# Substitutions in an antibody Fv against UPF0102 protein CFX1CAM_1078

The target was UPF0102 protein CFX1CAM_1078, from Chloroflexota: MTYQKRIGKIGEAIAAKHLASKGYQILDQNFTSRFGEIDLVALDKDCVAFVEVKTRTSVGFGHPEESITESKLEKLENTALLWLEAHPEAPDDWRIDVIAILLDHQDNLRELKHFVNTI

The starting Fv, numbered sequentially along each chain, was: VH: EVQLVQSGAEVKKPGESLKISCKGSGYTFTSSTIGWVRQMPGKGLEWMGMIFTKNSKTYYSEKFKVQVTISADKSISTAYLQWSSLKASDTAMYYCARSDYGNYNPLAYWGQGTLVTVSS VL: DIVMTQTPLSLSVTPGQPASISCRSSQSLVSSNGITFLHWYLQKPGQSPQLLIYEASNRESGVPDRFSGSGSGTDFTLKISRVEAEDVGVYYCMQSRDGTITFGQGTKVEIK

Predicted complex (target, then binder):
């Protein structure tokens, strides 16, 4: 398992805990479609949040990559639509969120930013 | 039982418009995608594009993106394939097919086909 | 687009003998979660295509067990253990990875 894949899995676990602590219900993890993948699917009251988790280990001069490219956004939207079609019991309202996670060198959480409805 | 019933054969002249239909029954129409596939006489299968029936978002093969319009009317469980100006090269059999997400297969159930003939 | 290459393009088989069709893709069709986006269809003369095998190796309901699919990554095979007269037609592989869909060129199976 590469370093990037390992910290990504740690970040996803942290993001899932964060969402649960805020009252979200985790509906799915690592959902795969022919268009792409969604890291987390969570219910926020009557709205399904499709969550992209971005994990990094350095602060640098970097600005977090909170924005999503148009190409990545289209893949996320198509994948979200497939999830909704597969889960007709889910609410019709949905959105795409980003959770940006910064870890220290011991893989401990330093910072978490949750960007709601980035579309 | 899942069924996709397409509109009947069409004989057209170049330059005419055309809209063919695909009506789904035996399932919840908005729980699957509808794709369109072209088969030119004596040739293989070509995927043209699809529609997410829940919100009418379309996704086209680059080859067909400006040549056809895919649409749906979920109130009557029907998807459409439309040309604004037909060409002789549009002569083909056109199939609709719906997804079966449980199999990760976008073309699991097929309509009977609509033959479109475009000639002067 | 992912290119799908079928071999052979034509196959003439004595009834009761096995047949094998190969399909190769220009990119892997297997997701990180192990899902394989490769499917096989039969188009009998004058009919719509019908699904035979989904996700490389799973037979669709009603498909006889003489049909089997195998393979992974970029190399896939459809086998018919004993060809029957009703098996004539054109066989297609199809990939559904990366949003766009492409078919192989087709393999025409005939009885000799």
């Amino acid at each position: 398992m590469t370093y990037q894949k390992r910290i990504g899995k740690i970040g996803e676990a942290i993001a899932a805990k964060h969402l649960a602590s805020k009252g979200y219900q985790i509906l799915d993890q690592n959902f795969t479609s022919r268009f792409g993948e969604i890291d987390l699917v969570a219910l926020d009251k009557d709205c399904v949040a499709f969550v992209e988790v971005k994990t990094r280990t350095s602060v640098g001069f970097g600005h977090p990559e909170e924005s999503i490219t148009e190409s990545k956004l289209e893949k996320l939207e198509n994948t979200a639509l497939l999830w909704l079609e597969a889960h007709p019991e889910a609410p019709d309202d949905w959105r795409i969120d980003v959770i940006a996670i910064l870890l220290d060198h011991q893989d401990n959480l330093r910072e978490l930013k949750h960007f709601v409805n980035t579309i | 039982e899942v069924q996709l019933v397409q509109s009947g054969a069409e004989v057209k002249k170049p330059g005419e418009s055309l809209k063919i239909s695909c009506k789904g029954s035996g399932y919840t129409f908005t729980s699957s995608t509808i794709g369109w596939v072209r088969q030119m006489p004596g040739k293989g299968l070509e995927w043209m594009g699809m529609i997410f029936t829940k919100n009418s978002k379309t996704y086209y093969s680059e080859k067909f993106k400006v040549q056809v319009t895919i649409s749906a009317d979920k109130s009557i469980s029907t998807a459409y394939l439309q040309w604004s100006s037909l060409k002789a090269s549009d002569t083909a059999m056109y199939y609709c097919a719906r997804s079966d997400y449980g199999n990760y297969n976008p073309l699991a159930y097929w309509g009977q086909g609509t033959l479109v003939t475009v000639s002067s | 687009d992912i290119v799908m290459t079928q071999t052979p393009l034509s196959l003439s088989v004595t009834p009761g003998q096995p047949a094998s069709i190969s399909c190769r893709s220009s990119q892997s069709l297997v997701s990180s979660n192990g899902i394989t986006f490769l499917h096989w269809y039969l188009q009998k003369p004058g009919q719509s295509p019908q699904l035979l095998i989904y996700e490389a190796s799973n037979r669709e309901s009603g498909v006889p067990d003489r049909f089997s699919g195998s393979g992974s990554g970029t190399d896939f095979t459809l086998k018919i253990s004993r060809v029957e007269a009703e098996d004539v037609g054109v066989y297609y592989c199809m990939q559904s990875r990366d949003g766009t869909i492409t078919f192989g060129q087709g393999t025409k199976v005939e009885i000799k």

All structures and binding outcomes here were computed, and none was measured in an experiment.

Mutant 1. VH T53→H / VH Y101→T scored about level with the starting design, which remained the incumbent. In CDR-H3, the tyrosine had lain against target F31, L82 and A86 and hydrogen-bonded to the backbone of target T32, whereas threonine made no lasting contact. VH position 53 only grazed target E85 either way, and VH T33 lost its backbone bond to that glutamate. Despite its contacts, the tyrosine appeared dispensable.

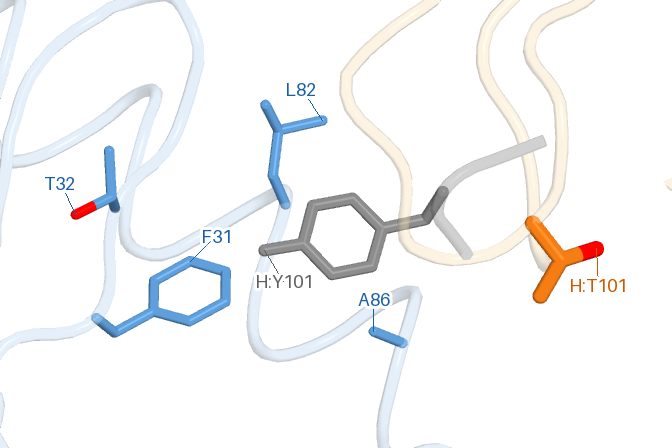
VH Y101→T is shown with the old side chain gray, the new one orange, and target F31, T32, L82 and A86 blue. Dashes in these pictures mark polar contacts in a single prediction; the discussion ignores those that don't recur across predictions.

Mutant 2. VH K57→Y / VL R97→E was far less likely to bind, by the model. The CDR-H2 lysine had hydrogen-bonded to target N78 and leaned on L81, while the CDR-L3 arginine had only brushed target R34. The mutant could not be placed reliably. Removing positive charge near an acidic target helix may have mattered, but neither substitution was tested alone.

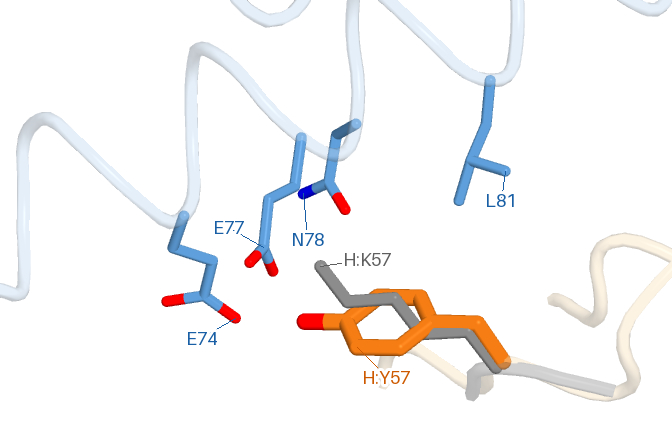
VH K57→Y is overlaid on the incumbent's pose beside target E74, E77, N78 and L81.

Mutant 3. With VL R97→N / VL G99→Y, predicted affinity was much lower, and no dependable complex emerged. The CDR-L3 glycine had hydrogen-bonded through its backbone to target R34. Glycine permits conformations that other residues resist, so tyrosine may have distorted this loop, although losing the arginine could also have contributed.

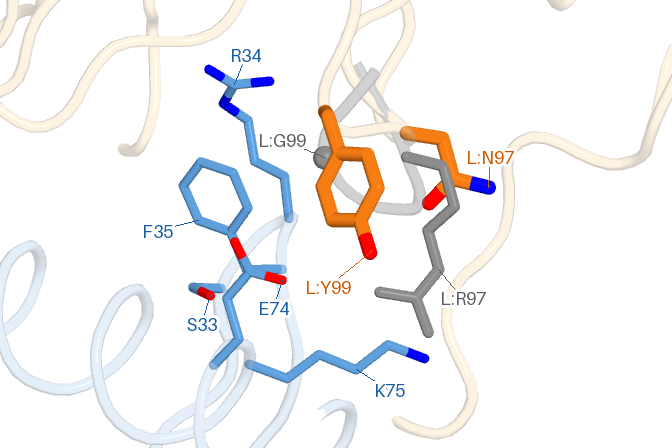
VL R97→N / VL G99→Y appears with target S33, R34 and F35.

Mutant 4. VH S31→D / VH F52→Y scored far below the incumbent, leaving its position uncertain. The CDR-H2 phenylalanine had nestled among target F35, N78, L81 and L82, a largely nonpolar patch that might resist a hydroxyl. The CDR-H1 serine had skimmed target E85, which could repel an aspartate.

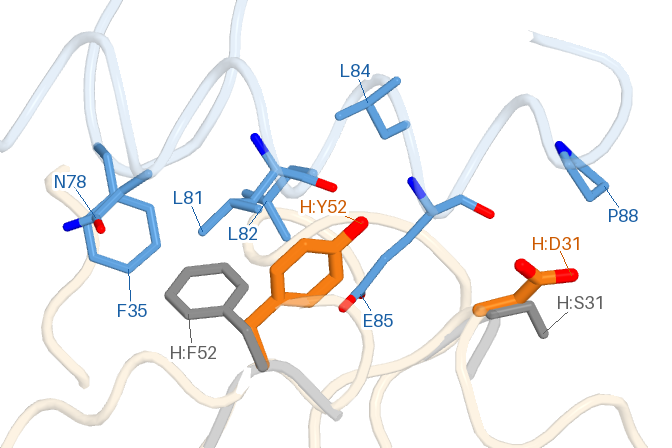
VH S31→D / VH F52→Y is superimposed on the incumbent's pose near target F35, L81, L82 and E85.

Mutant 5. VL D98→K was expected to hurt. The aspartate had shared a backbone-to-backbone hydrogen bond with target R34, which the lysine hardly touched, suggesting a shift in CDR-L3. New contacts from VH N103 to target L82 and from VH Y104 to the backbone of target T32 did not compensate.

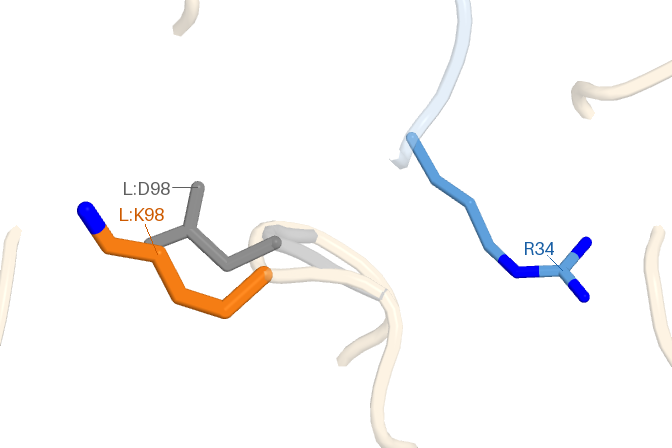
VL D98→K is drawn beside target R34.

Mutant 6. VL S32→V was predicted to bind much more weakly. This CDR-L1 serine had hydrogen-bonded to target E37, and the mutant had no trustworthy pose. Valine has no hydroxyl, and its branched, nonpolar shape may also have fitted poorly here, so the missing bond need not have been the whole cause.

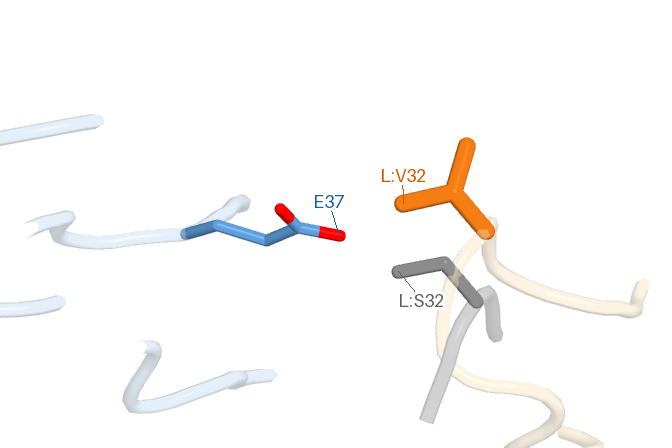
VL S32→V is shown with target E37.

Mutant 7. VH S32→I / VL D98→P lowered predicted affinity sharply, and the model settled on no clear arrangement. The CDR-H1 serine had made only glancing contact with target E85, while the aspartate's backbone had bonded to target R34. Proline restricts the backbone and lacks an amide hydrogen, making it a plausible, though unproven, cause.

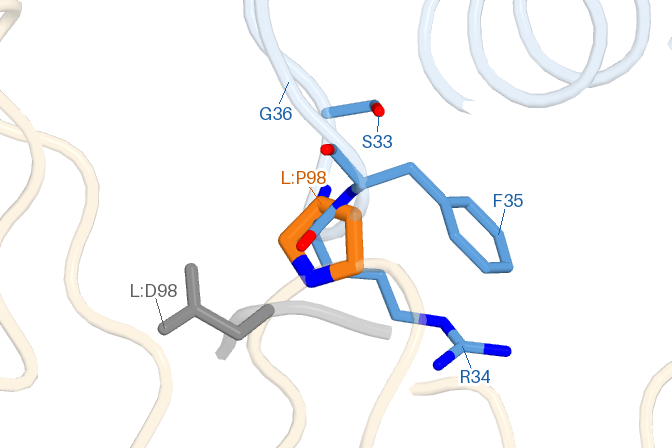
VL D98→P is overlaid on the incumbent's pose alongside target S33, R34, F35 and G36.

Mutant 8. VL S32→H / VL I101→D scored below the incumbent. In CDR-L3, aspartate formed a salt bridge with target R34, which isoleucine had scarcely reached. However, histidine gave up the hydrogen bond to target E37, VL G99 lost a bond to target R34, and VH T33 lost its bond to target E85. The new charge pair apparently could not offset these losses.

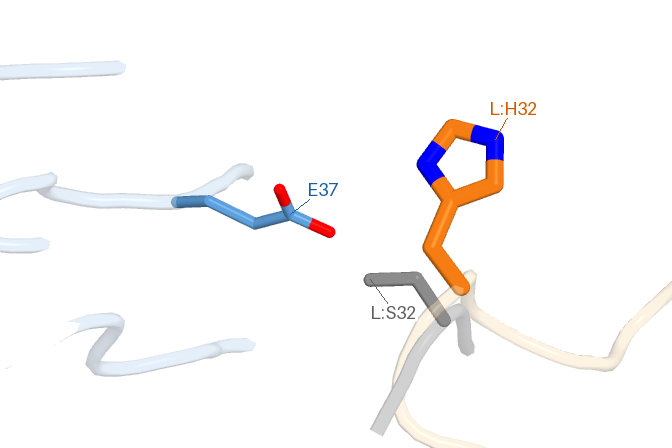
VL S32→H appears next to target E37.

Mutant 9. VL S31→Y / VL N33→Y made binding far less likely, by the model, and gave no reliable structure. The asparagine had hydrogen-bonded to target T32 and the backbone of target N30, while the serine had been marginal. Two large rings may have crowded CDR-L1 where a small polar group had fitted.

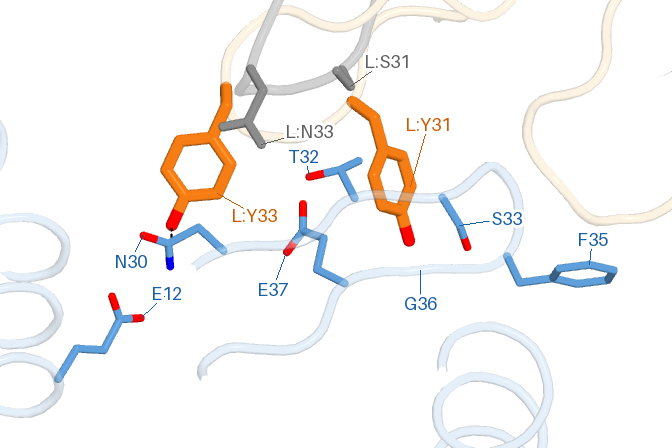
VL S31→Y / VL N33→Y is drawn with target N30, T32, S33 and E37.

Mutant 10. VH F52→Y, now alone, was expected to hurt severely. The Fv again could not be positioned with confidence, so this substitution sufficed to reproduce the outcome of mutant 4. Tyrosine adds only a hydroxyl, which probably lacked room or a bonding partner among target F35, L81 and L82.

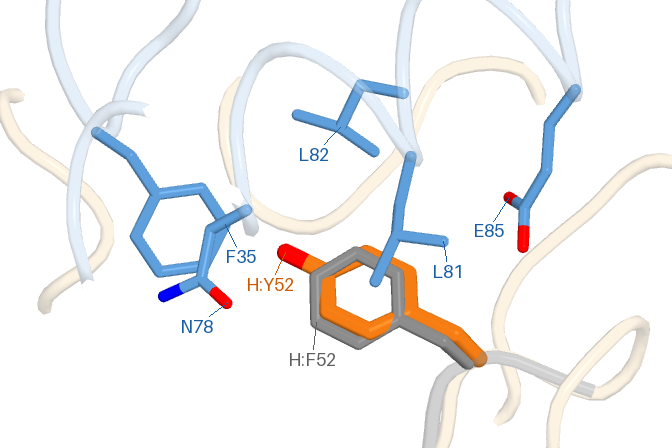
VH F52→Y is laid over the incumbent's pose among target F35, N78, L81 and L82.

Mutant 11. VH S31→Q scored above the incumbent and replaced it. Where serine had merely grazed target E85, the longer glutamine rested against target P88. Extra reach from CDR-H1 seemed to outweigh the loss of the backbone bond between VH T33 and target E85.

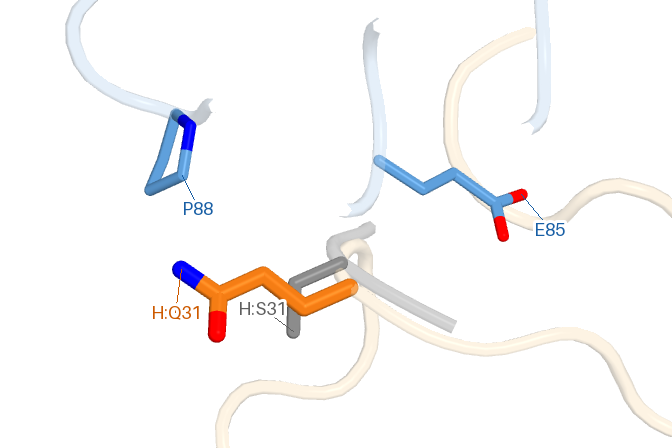
VH S31→Q is shown with target E85 and P88.

Mutant 12. VH K54→R / VH Y101→M was predicted to bind more tightly and was carried forward. In CDR-H2, arginine kept the lysine's salt bridge to target D92 while also packing against target L84 and hydrogen-bonding to its backbone, as its broad guanidinium group might allow. Methionine met target L82, whereas the tyrosine had no stable contact in mutant 11. Either substitution could have supplied the gain.

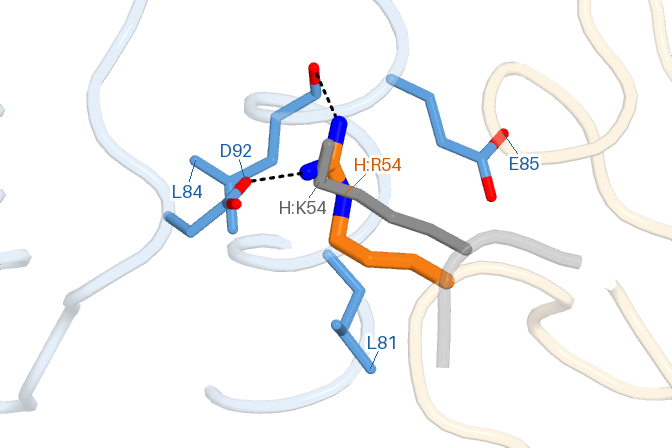
VH K54→R appears with target L81, L84, E85 and D92.

Mutant 13. For VH Q31→I / VL F37→R, predicted affinity was far lower, with no convincing placement. The glutamine had touched target P88, and the CDR-L1 phenylalanine had covered target S33 and R34. A positive charge facing that arginine was plausibly unfavorable, but the isoleucine's share remained unknown.

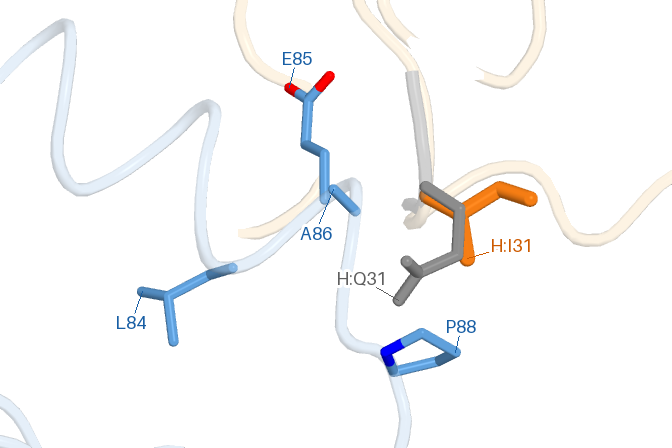
VH Q31→I is superimposed on the incumbent's pose near target E85, A86 and P88.

Mutant 14. VH F52→S scored far below the incumbent and yielded no secure pose. Serine was presumably too small and polar to replace the ring against target F35, L81 and L82. Together with the tyrosine result, this suggested a site selective for both size and nonpolar character.

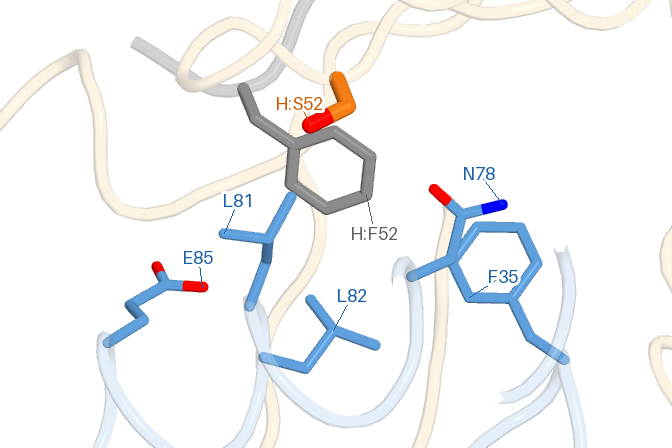
VH F52→S is drawn among target F35, N78, L81 and L82.

Mutant 15. VH Y59→R was predicted to bind more weakly. The CDR-H2 tyrosine had pressed against target F35 and E74. Arginine instead paired with target E77, and the Fv sat differently. As in mutant 8, a new salt bridge brought no net benefit, here perhaps because aromatic packing was worth more.

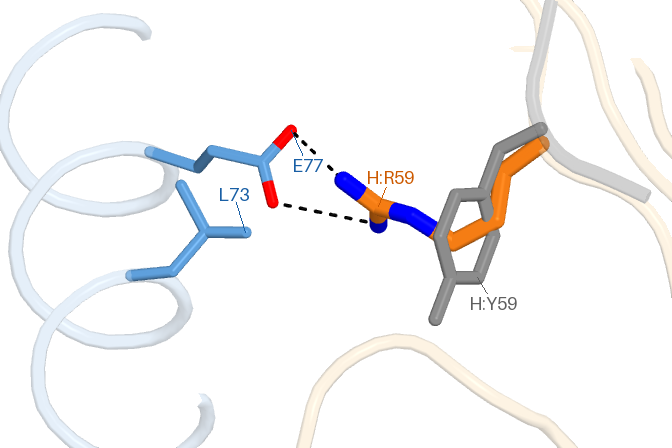
VH Y59→R is shown near target L73 and E77, with the incumbent overlaid on the mutant's pose.

Mutant 16. VH T33→S / VL F37→W was more likely to bind, by the model, and became the incumbent. Tryptophan covered target S33 and R34 as phenylalanine had, but with a broader ring. In CDR-H1, serine's backbone bonded to target E85, which threonine had by then only brushed. VH S99 also bonded to that glutamate, and VH M101 reached target A86. Meanwhile, VL S32 released target E37 and VL I35 left target T32. The two substitutions' contributions could not be separated.

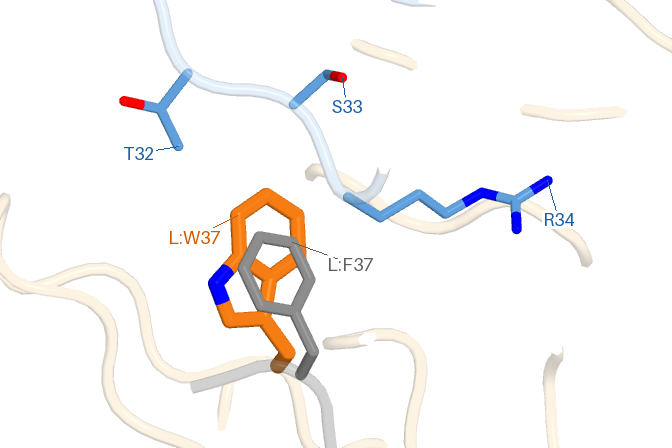
VL F37→W appears beside target T32, S33 and R34.

Mutant 17. VH M50→W / VH M101→W was expected to hurt greatly, and the complex became uncertain. VH M50 in CDR-H2 had contacted target F35, and VH M101 had lain on target L82 and A86. Since VH position 101 had accepted tyrosine, threonine and methionine, crowding at VH position 50 seemed the likelier cause, though it was not isolated.

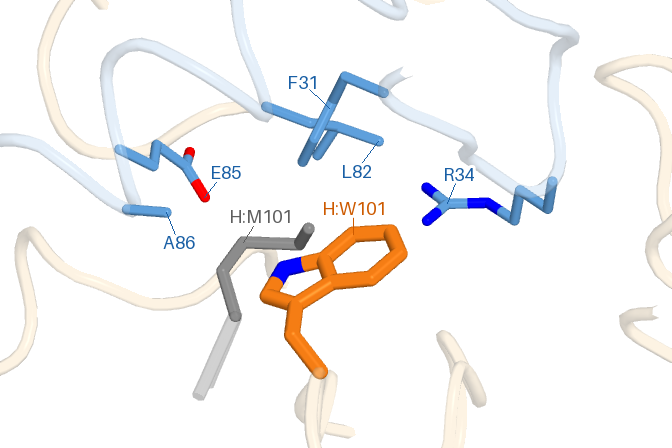
VH M101→W is drawn with target F31, R34, L82, E85 and A86.

The best design overall was mutant 16, which scored far above the start and had a confidently predicted interface. It carried VH S31→Q / VH T33→S / VH K54→R / VH Y101→M / VL F37→W.

Its sequence was: VH: EVQLVQSGAEVKKPGESLKISCKGSGYTFTQSSIGWVRQMPGKGLEWMGMIFTRNSKTYYSEKFKVQVTISADKSISTAYLQWSSLKASDTAMYYCARSDMGNYNPLAYWGQGTLVTVSS VL: DIVMTQTPLSLSVTPGQPASISCRSSQSLVSSNGITWLHWYLQKPGQSPQLLIYEASNRESGVPDRFSGSGSGTDFTLKISRVEAEDVGVYYCMQSRDGTITFGQGTKVEIK

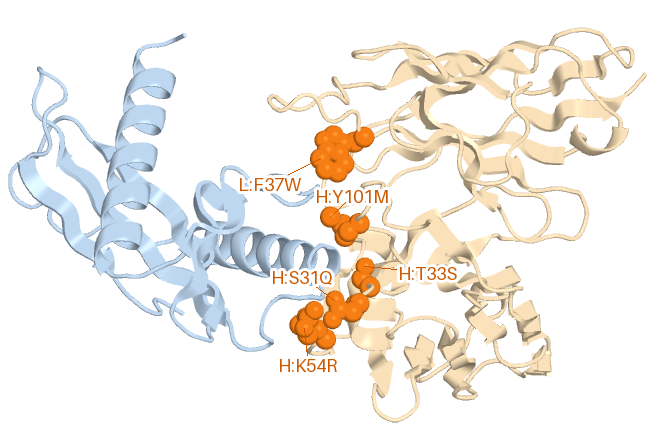
The final complex is shown with the target pale blue, the binder pale orange, and side chains differing from the start as orange spheres.

The predictions favored a nonpolar center, with VH F52 against target F35, L81 and L82, flanked by flexible VH M50 and aromatic VH Y59. Along the target helix and beyond it, they favored long side chains: VH K57 at target E74 and N78, VH R54 at target L84 and D92, and VH Q31 at target P88. In the best design, small polar VH S33 and S99 met target E85, and VH M101 covered target L82 and A86.

At target T32 to R34, the preferred partners were polar VL N33, an aromatic ring at VL position 37 and the backbone of VL G99. The predictions argued against polar replacements for VH F52, valine at VL position 32, disturbing the CDR-L3 backbone, and trading established contacts for a salt bridge. Less certainly, because those substitutions came in pairs, they also disfavored bulky rings at VH position 50 and VL positions 33 and 99.